# Side-chain preferences of an antibody Fv against a Holliday junction resolvase

The surface covered by this antibody Fv, on a Holliday junction resolvase from Nitrososphaerota, comprised one face of a helix, short stretches of strand and the adjoining loops.

Target sequence: MSYKRGRRLEYEVRDLFASRGWLVVRAAGSKPVDLVCIKGGQAVLVECKYNDRPSHEELEKLSEVSRVSGAKVLLAVRPKYGRLRILDPWTREEYALL

Starting Fv: VH: EVQLVQSGPELKKPGASVKVSCKASGYTYKFDYINWVRQAPGQGLEWMGWILIFNLALTYADDFKGRFVFSLDTSVSTAYLQISSLKAEDTAVYYCERHYYTSNWGQGTLVTVSS VL: DIQVTQSPSSLSASVGDRVTITCITSTDVLNYLNWYQQKPGKVPKLLISGASSLQPGVPSRFSGSGSGTDFTLTISSLQPEDVATYYCLQDWQAPWTFGQGTKVEIK

A model of the two together, with the target as the first chain:
């Protein structure tokens, strides 16, 4: 159940970014994150989470990904009863996808 | 076991400044929120903001933007809260809190501001 | 900012009673709702994280439920040592927001 919903979320997020002109790569085995999005020489790294909070281990991983890459790291969250949101992983402020 | 030890109580006059320390003993994780929480006498808990350890990013609640400054000295594993231009309404217990694998609270620092 | 409305503000119950405390958030916070206990003169202690995850060492009479906007802390059989003020905290979006607290007393 969770694998099917998680995979659908990744495709939904991919399609969202692609509709805004980003080139999107789905990472094999979700390493280092689920999606790498590229536009205009900038990279954005996206971790997808269906109706759950990232574990402490996941947040630690994202902090290391942020430090090593220097790229913007985002959390794509779909709640069970709500719409997809693209967020800063630590503040959960909404990221304006342009 | 991680423990947070805060500096002792402070008695100050209006207009003065205070610096509350919060020393972590034990391993500091690569990812933590170090939160500051205020509790005025007889009142509830009020989130003031945080510092993120891995990038030192600061976030303040609106009521604490200005006179309240968070900082971190990683060389001594100590977070600080500095309050300038103290007012009587700043009288409260100030807690630091690590929000990661567990929720670890300092013992609190009573700051009393009176004429 | 996300508002958190906690109810009741206080309650008085007998030992052995089932006690229910609620928190309602102004927006969906998923399961980003925590429950804290603060006994008189003590520092706050985390009881429940992620709406329903009981912390190590917390008695099993404590439970949490809910998701989205409606959350409940339940004490299945109130004990004398449970006299405290209970707070919920949403940690979904900054600024994080505590509920105003529920003071629990024994009759």

All structures and binding outcomes described here were computed, and none was measured. Binder residues carry the prefix HC (heavy chain) or LC (light chain), and unprefixed residues belong to the target. Numbering is sequential along each chain and follows no antibody scheme.

Initially, the heavy chain lay against the helix bearing H56, L59, E60 and S63, and against W90 and T91 in a neighbouring loop. The light chain met R53, P79, R85, L87 and R92. Each design was compared with its parent, the best sequence up to that point.

## 1. HC Y100H

Applied to the starting binder, HC Y100H was predicted to be neutral for binding. Histidine at this CDR-H3 position packed against H56 as tyrosine had, suggesting that either ring sufficed. The parent was retained.

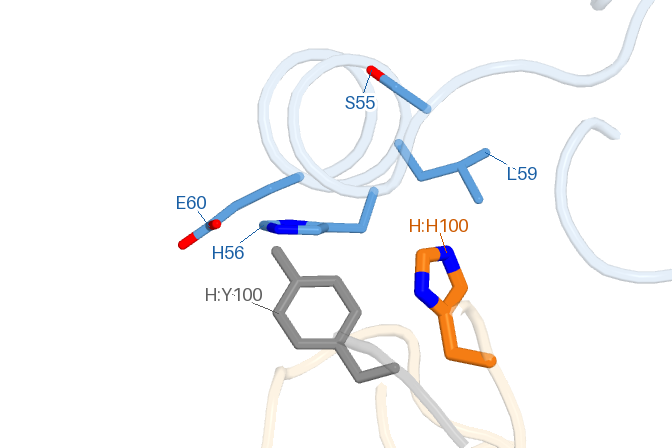
HC Y100H near S55, H56, L59 and E60, with the old side chain gray, the new one orange and target residues blue. Dashes in these pictures mark polar contacts in a single prediction; some don't hold up in repeat predictions, and the text doesn't count them.

## 2. HC K30L

Introduced into CDR-H1, HC K30L lowered the predicted affinity and was discarded. The lysine had no stable partner, and leucine only grazed S63 and E64. These contacts did not explain the decline.

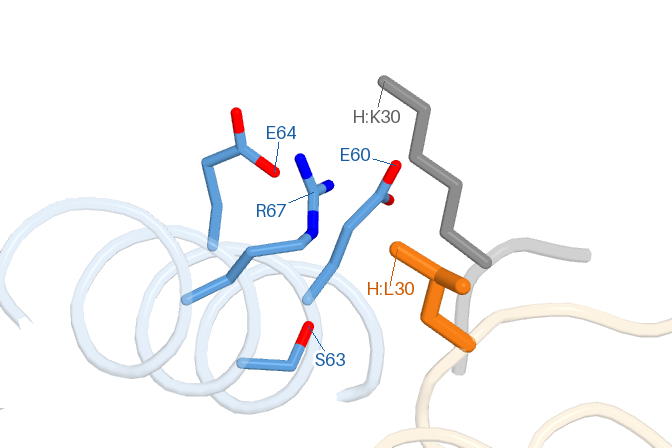
HC K30L beside E60, S63, E64 and R67.

## 3. HC F31V/Y33E

With HC F31V/Y33E in place, the target was predicted to be engaged far less well, and the pair was dropped. In the parent's CDR-H1, HC F31 packed on L59, E60 and W90, while HC Y33 lay against W90 and hydrogen-bonded to its backbone. The variant could not be placed reliably. Removing both rings and setting a charge beside the tryptophan may have disrupted a largely nonpolar patch.

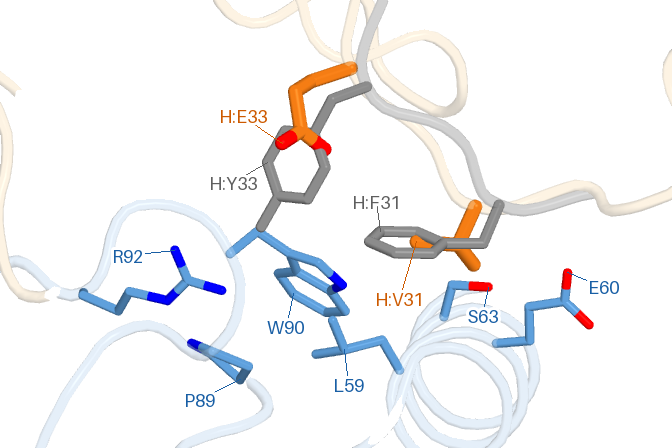
HC F31V/Y33E with L59, E60, S63 and W90.

## 4. LC Q93M

The LC Q93M variant was modelled to bind about as tightly as the parent, which was kept. Methionine preserved this CDR-L3 position's packing on R92 but could not reproduce glutamine's hydrogen bond to the R92 backbone. That bond appeared dispensable.

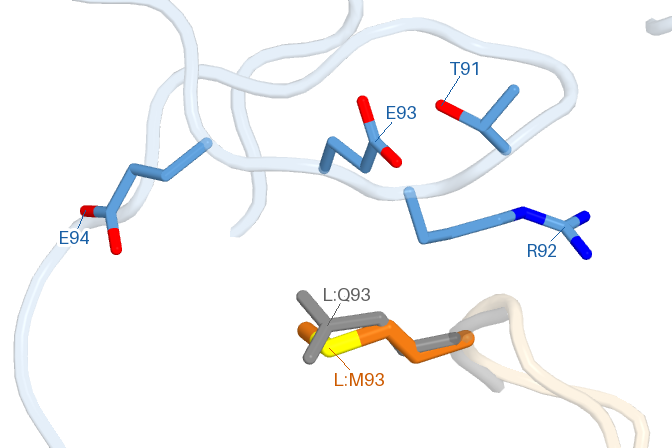
LC Q93M near T91, R92 and E93.

## 5. HC Y33F

Following HC Y33F, the binder was predicted to hold the target more tightly, and it became the parent. Losing the hydroxyl removed the hydrogen bond to the W90 backbone, and the ring only brushed W90, T91 and R92. Elsewhere, HC K30 formed a salt bridge with E60, while LC D28 packed on P79 and hydrogen-bonded to the Y81 backbone. The benefit may therefore have come from a resettling of the whole Fv.

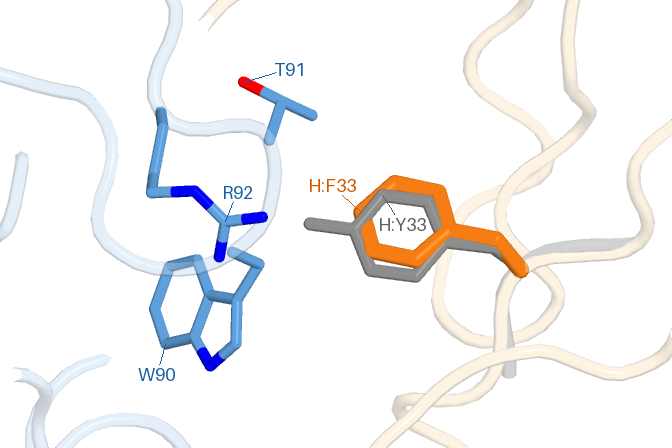
HC Y33F with W90, T91 and R92, the old binder laid onto the new pose.

## 6. HC F31V/W50S/T59Y

The binder with HC F31V/W50S/T59Y was expected to bind less avidly and was set aside. HC V31 still reached L59, E60 and W90, but no longer S63. In CDR-H2, serine gave up the tryptophan's packing on T91. HC Y59 took up that contact, whereas the threonine had merely skimmed E93. The new HC K30 and LC D28 contacts also vanished. One added ring apparently did not compensate for those removed, although no swap was isolated.

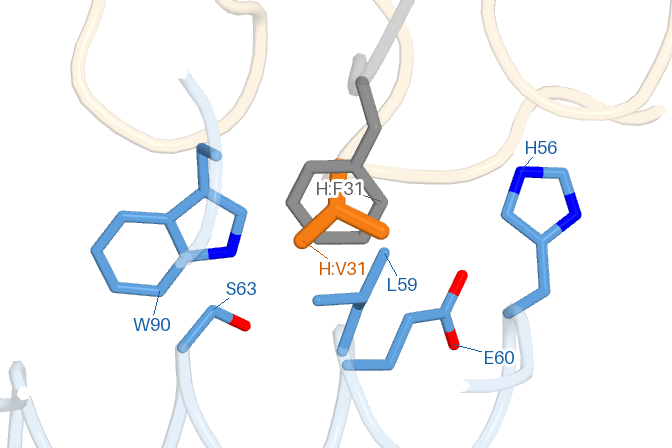
HC F31V among H56, L59, E60, S63 and W90.

## 7. LC L30R

LC L30R was predicted to be highly detrimental and was not adopted. The CDR-L1 leucine had nestled against N51, D52 and P79, whereas the arginine variant had no dependable binding geometry. Despite the nearby aspartate, this site seemed to favor compact nonpolar packing over a long, charged side chain.

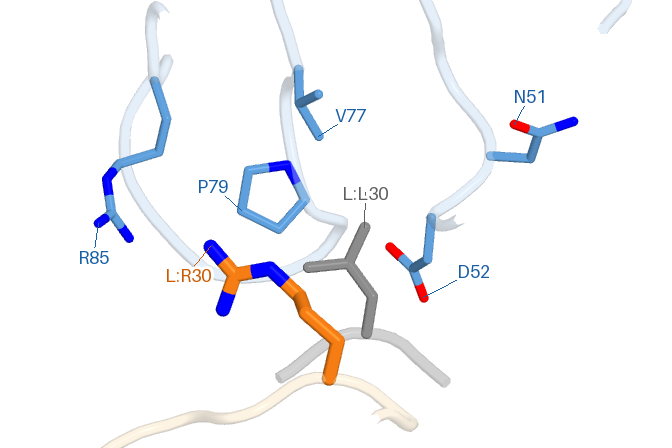
LC L30R near N51, D52, P79 and R85.

## 8. HC F54H/Y101V and LC N31S

Together, HC F54H/Y101V and LC N31S compromised the computed affinity, leaving the parent unchanged. Histidine in CDR-H2 kept the phenylalanine's contact with W90 but lost S63. HC V101 still packed on H56 without the tyrosine's hydrogen bond to the P54 backbone, which HC Y100 now supplied. Serine in CDR-L1 lost a backbone-mediated hydrogen bond with R53 and scarcely reached that residue. The cost could not be assigned to any one swap.

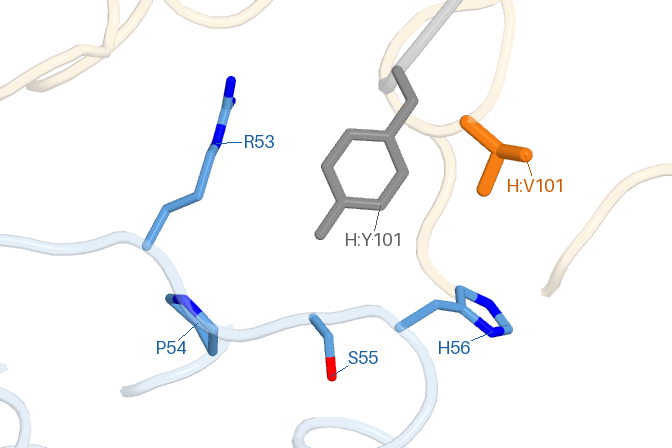
HC Y101V beside R53, P54, S55 and H56.

## 9. HC F31H and LC L30I

With HC F31H and LC L30I, modelled engagement improved, and both were carried forward. Histidine relinquished L59 and E60 but kept packing on S63 and W90, and it added a hydrogen bond to S63. A polar ring plausibly suited this boundary between a serine and a tryptophan. Isoleucine retained the leucine's partners, N51, D52 and P79.

Nearby, LC N31 gained a hydrogen bond to D52, and HC Y29 gained one to E60 as the HC K30 salt bridge disappeared. This comparison alone could not divide the credit.

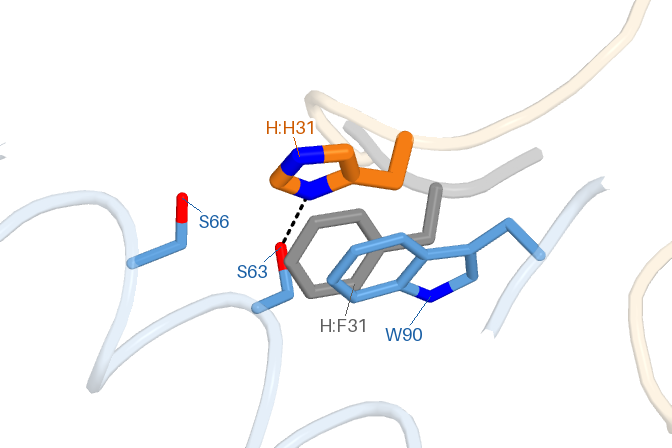
HC F31H with S63, S66 and W90, the old binder laid onto the new pose.

## 10. HC Y100F and LC N31D/Y32D

The variant combining HC Y100F and LC N31D/Y32D was predicted to bind far less tightly and was rejected. Its placement was uncertain. In the parent, HC Y100 packed on L59, LC N31 hydrogen-bonded to D52 and the R53 backbone, and LC Y32 packed on R53 and R92. Aspartates might seem suited to those arginines, but they removed an amide donor and an aromatic face while bringing negative charge close to D52.

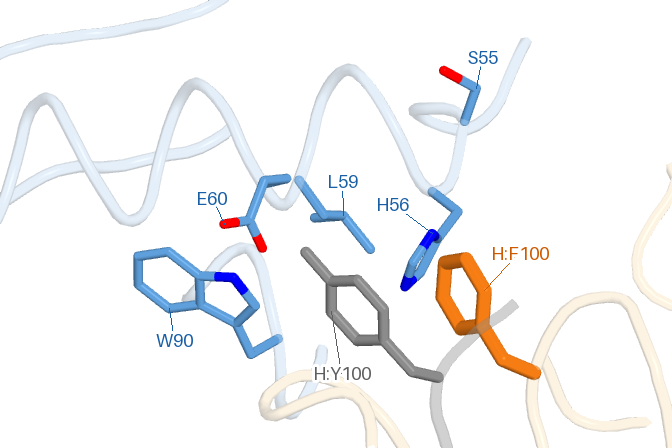
HC Y100F near H56, L59, E60 and W90.

## 11. LC S49I

After LC S49I, predicted binding tightened, and the swap entered the parent. The serine at this framework position had made no persistent contact, whereas isoleucine reached R53. An arginine offers an aliphatic stem as well as a charge, and the larger nonpolar side chain plausibly exploited it.

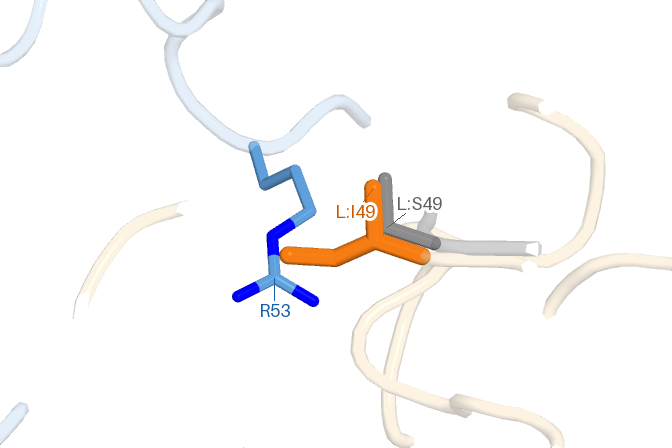
LC S49I beside R53.

## 12. HC Y29S/L56G/Y101V

The binder with HC Y29S/L56G/Y101V was expected to bind about as avidly as the parent, which remained. HC S29 lost the tyrosine's hydrogen bond to E60 and only brushed S63, while HC position 56 stayed clear of the target. HC V101 exchanged packing on S55 for E60, kept H56 and hydrogen-bonded to it through the backbone. The HC H31 hydrogen bond moved from S63 to S66. Gains and losses apparently balanced.

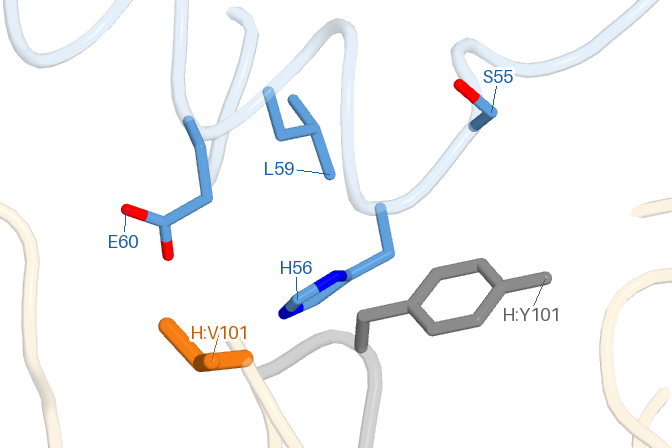
HC Y101V with S55, H56, L59 and E60.

## 13. LC I30L

The reversion LC I30L was predicted to be detrimental, so isoleucine stayed. Leucine still packed on N51 and P79 but lost D52. Because the two residues are isomers, shape was the likely cause, with branching near the backbone fitting better. This supported a contribution from isoleucine in design 9.

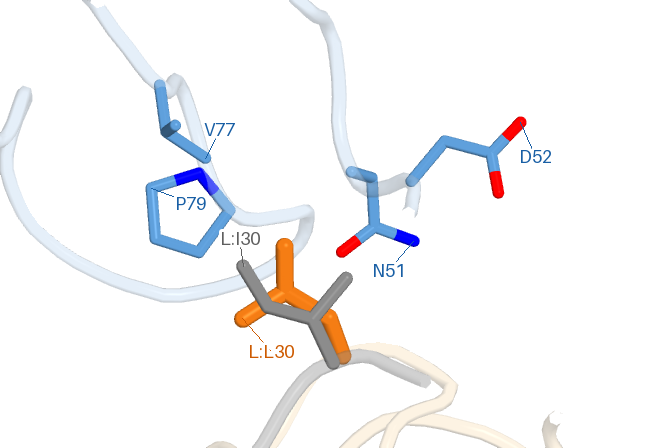
LC I30L among N51, D52, V77 and P79.

## 14. HC Y29M

Introduced alone, HC Y29M roughly conserved the modelled affinity and was not taken forward. Methionine made no lasting contact, so the tyrosine's hydrogen bond to E60 seemed to contribute little. LC I49 also slipped off R53 without evident cost, a reason for caution in crediting design 11 to that contact alone.

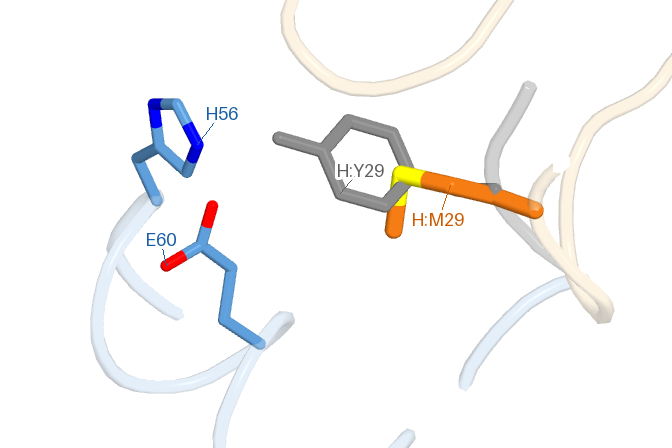
HC Y29M near H56 and E60.

## 15. HC Y29S/Y100G/Y101V

With HC Y29S/Y100G/Y101V in place, the target was predicted to be engaged better, and this design became the parent. HC S29 again gave up E60, and HC V101 moved from S55 and H56 to H56 and E60. HC Y100 had only skimmed the helix and W90, and glycine made no stable contact. HC H31 shifted its hydrogen bond to S66, and HC W50 gained packing on E93.

Design 12 had shown similar rearrangements without a predicted gain. This design differed from it in carrying HC G100 and retaining HC L56. Removing a loosely used ring may have let CDR-H3 settle, but the contacts did not establish this.

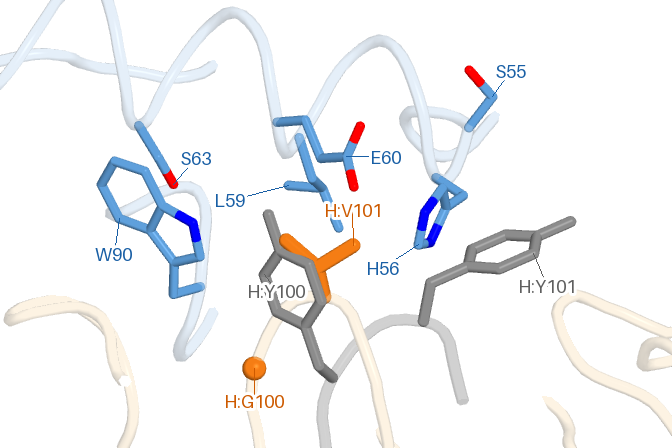
HC Y100G and HC Y101V with H56, L59, E60 and W90.

## 16. HC V101R and LC I49V/G50K

The variant with HC V101R and LC I49V/G50K was computed to bind much less tightly and was abandoned. Arginine kept H56 and formed a salt bridge with E57, but lost the valine's packing on E60. The shorter LC V49 no longer reached R53. In CDR-L2, lysine pressed against R53 where glycine had hardly touched it, potentially bringing like charges together. The S66 and E93 contacts gained in design 15 were also lost. The new salt bridge evidently could not offset the combined changes.

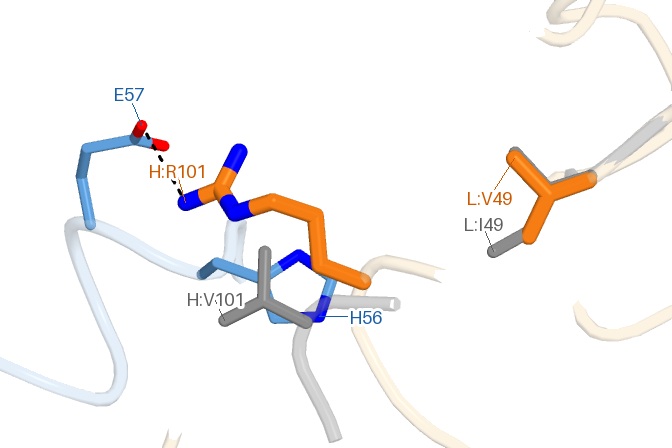
HC V101R and LC I49V with H56 and E57, the old binder laid onto the new pose.

## 17. HC F33W and LC N31F/Y32K

Following HC F33W and LC N31F/Y32K, predicted binding weakened sharply, and the parent stood. No convincing arrangement of the complex emerged. HC F33 had packed on W90 and T91, where tryptophan may have been too bulky. Phenylalanine could not replace the LC N31 side chain's hydrogen bonding to the D52–R53 loop. LC Y32 had bonded to the D52 backbone and packed on D52, R53 and R92, so lysine would have put positive charge beside both arginines. Any of these changes could have contributed.

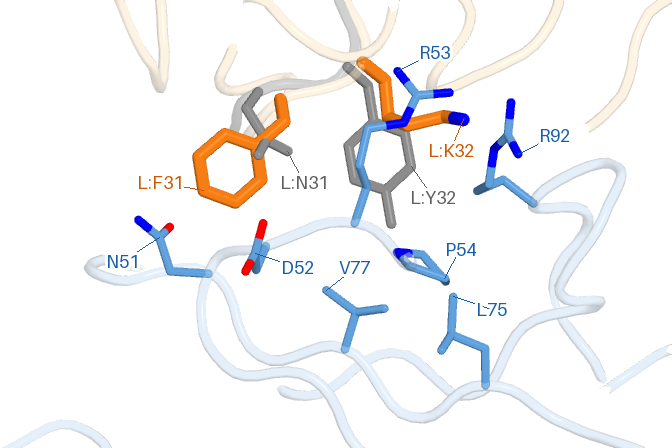
LC N31F/Y32K near D52, R53 and R92, the variant laid onto the earlier design's pose.

## 18. HC F33V and LC I30L/N31Q

The binder with HC F33V and LC I30L/N31Q was expected to bind far less avidly and was not kept. Valine lost W90 and scarcely met T91, while leucine again lost D52. The longer glutamine packed on D52 but lacked asparagine's hydrogen bonds to D52 and the R53 backbone. LC Y32 also disengaged from D52. Even conservative swaps thus seemed to loosen the grip on this loop, although only LC I30L had been examined alone.

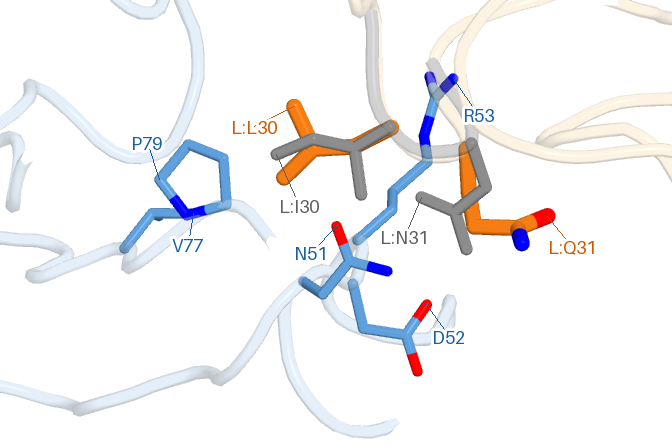
LC I30L/N31Q with N51, D52, R53 and P79.

## The resulting binder and the target's preferences

Design 15 was the best overall, with a confidently modelled interface and far better predicted binding than the start. It carried HC Y29S/F31H/Y33F/Y100G/Y101V and LC L30I/S49I.

Final Fv: VH: EVQLVQSGPELKKPGASVKVSCKASGYTSKHDFINWVRQAPGQGLEWMGWILIFNLALTYADDFKGRFVFSLDTSVSTAYLQISSLKAEDTAVYYCERHGVTSNWGQGTLVTVSS VL: DIQVTQSPSSLSASVGDRVTITCITSTDVINYLNWYQQKPGKVPKLLIIGASSLQPGVPSRFSGSGSGTDFTLTISSLQPEDVATYYCLQDWQAPWTFGQGTKVEIK

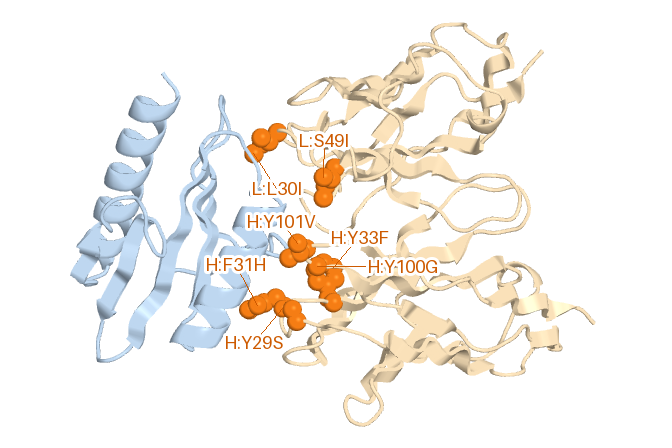
The final complex, with the target pale blue, the binder pale orange and side chains differing from the start as orange spheres.

On the light chain, the predictions favored a close fit around the N51–R53 loop and R92. This meant a branched, nonpolar LC I30 against N51, D52 and P79, a short amide at LC N31 for hydrogen bonding, and an aromatic LC Y32 against both arginines. A nonpolar LC I49 added packing on R53. LC D91 formed salt bridges with R53 and R92, and LC W92 covered V77, R85, L87 and R92, although neither was varied.

On the heavy chain, they favored a hydroxyl-free ring, HC F33, against W90 and T91, with HC W50 alongside on T91 and E93. The best designs placed a polar ring, HC H31, by S63, S66 and W90. Compact HC G100 and HC V101 suited the helix near H56 and E60, though the gain appeared only in combination.

The predictions argued against arginine or leucine at LC position 30 and leucine at HC position 30. On the weaker evidence of combined swaps, they also disfavored added charge at LC positions 31, 32 and 50, replacement of the LC N31 amide, and a smaller, bulkier or acidic side chain in place of HC F33.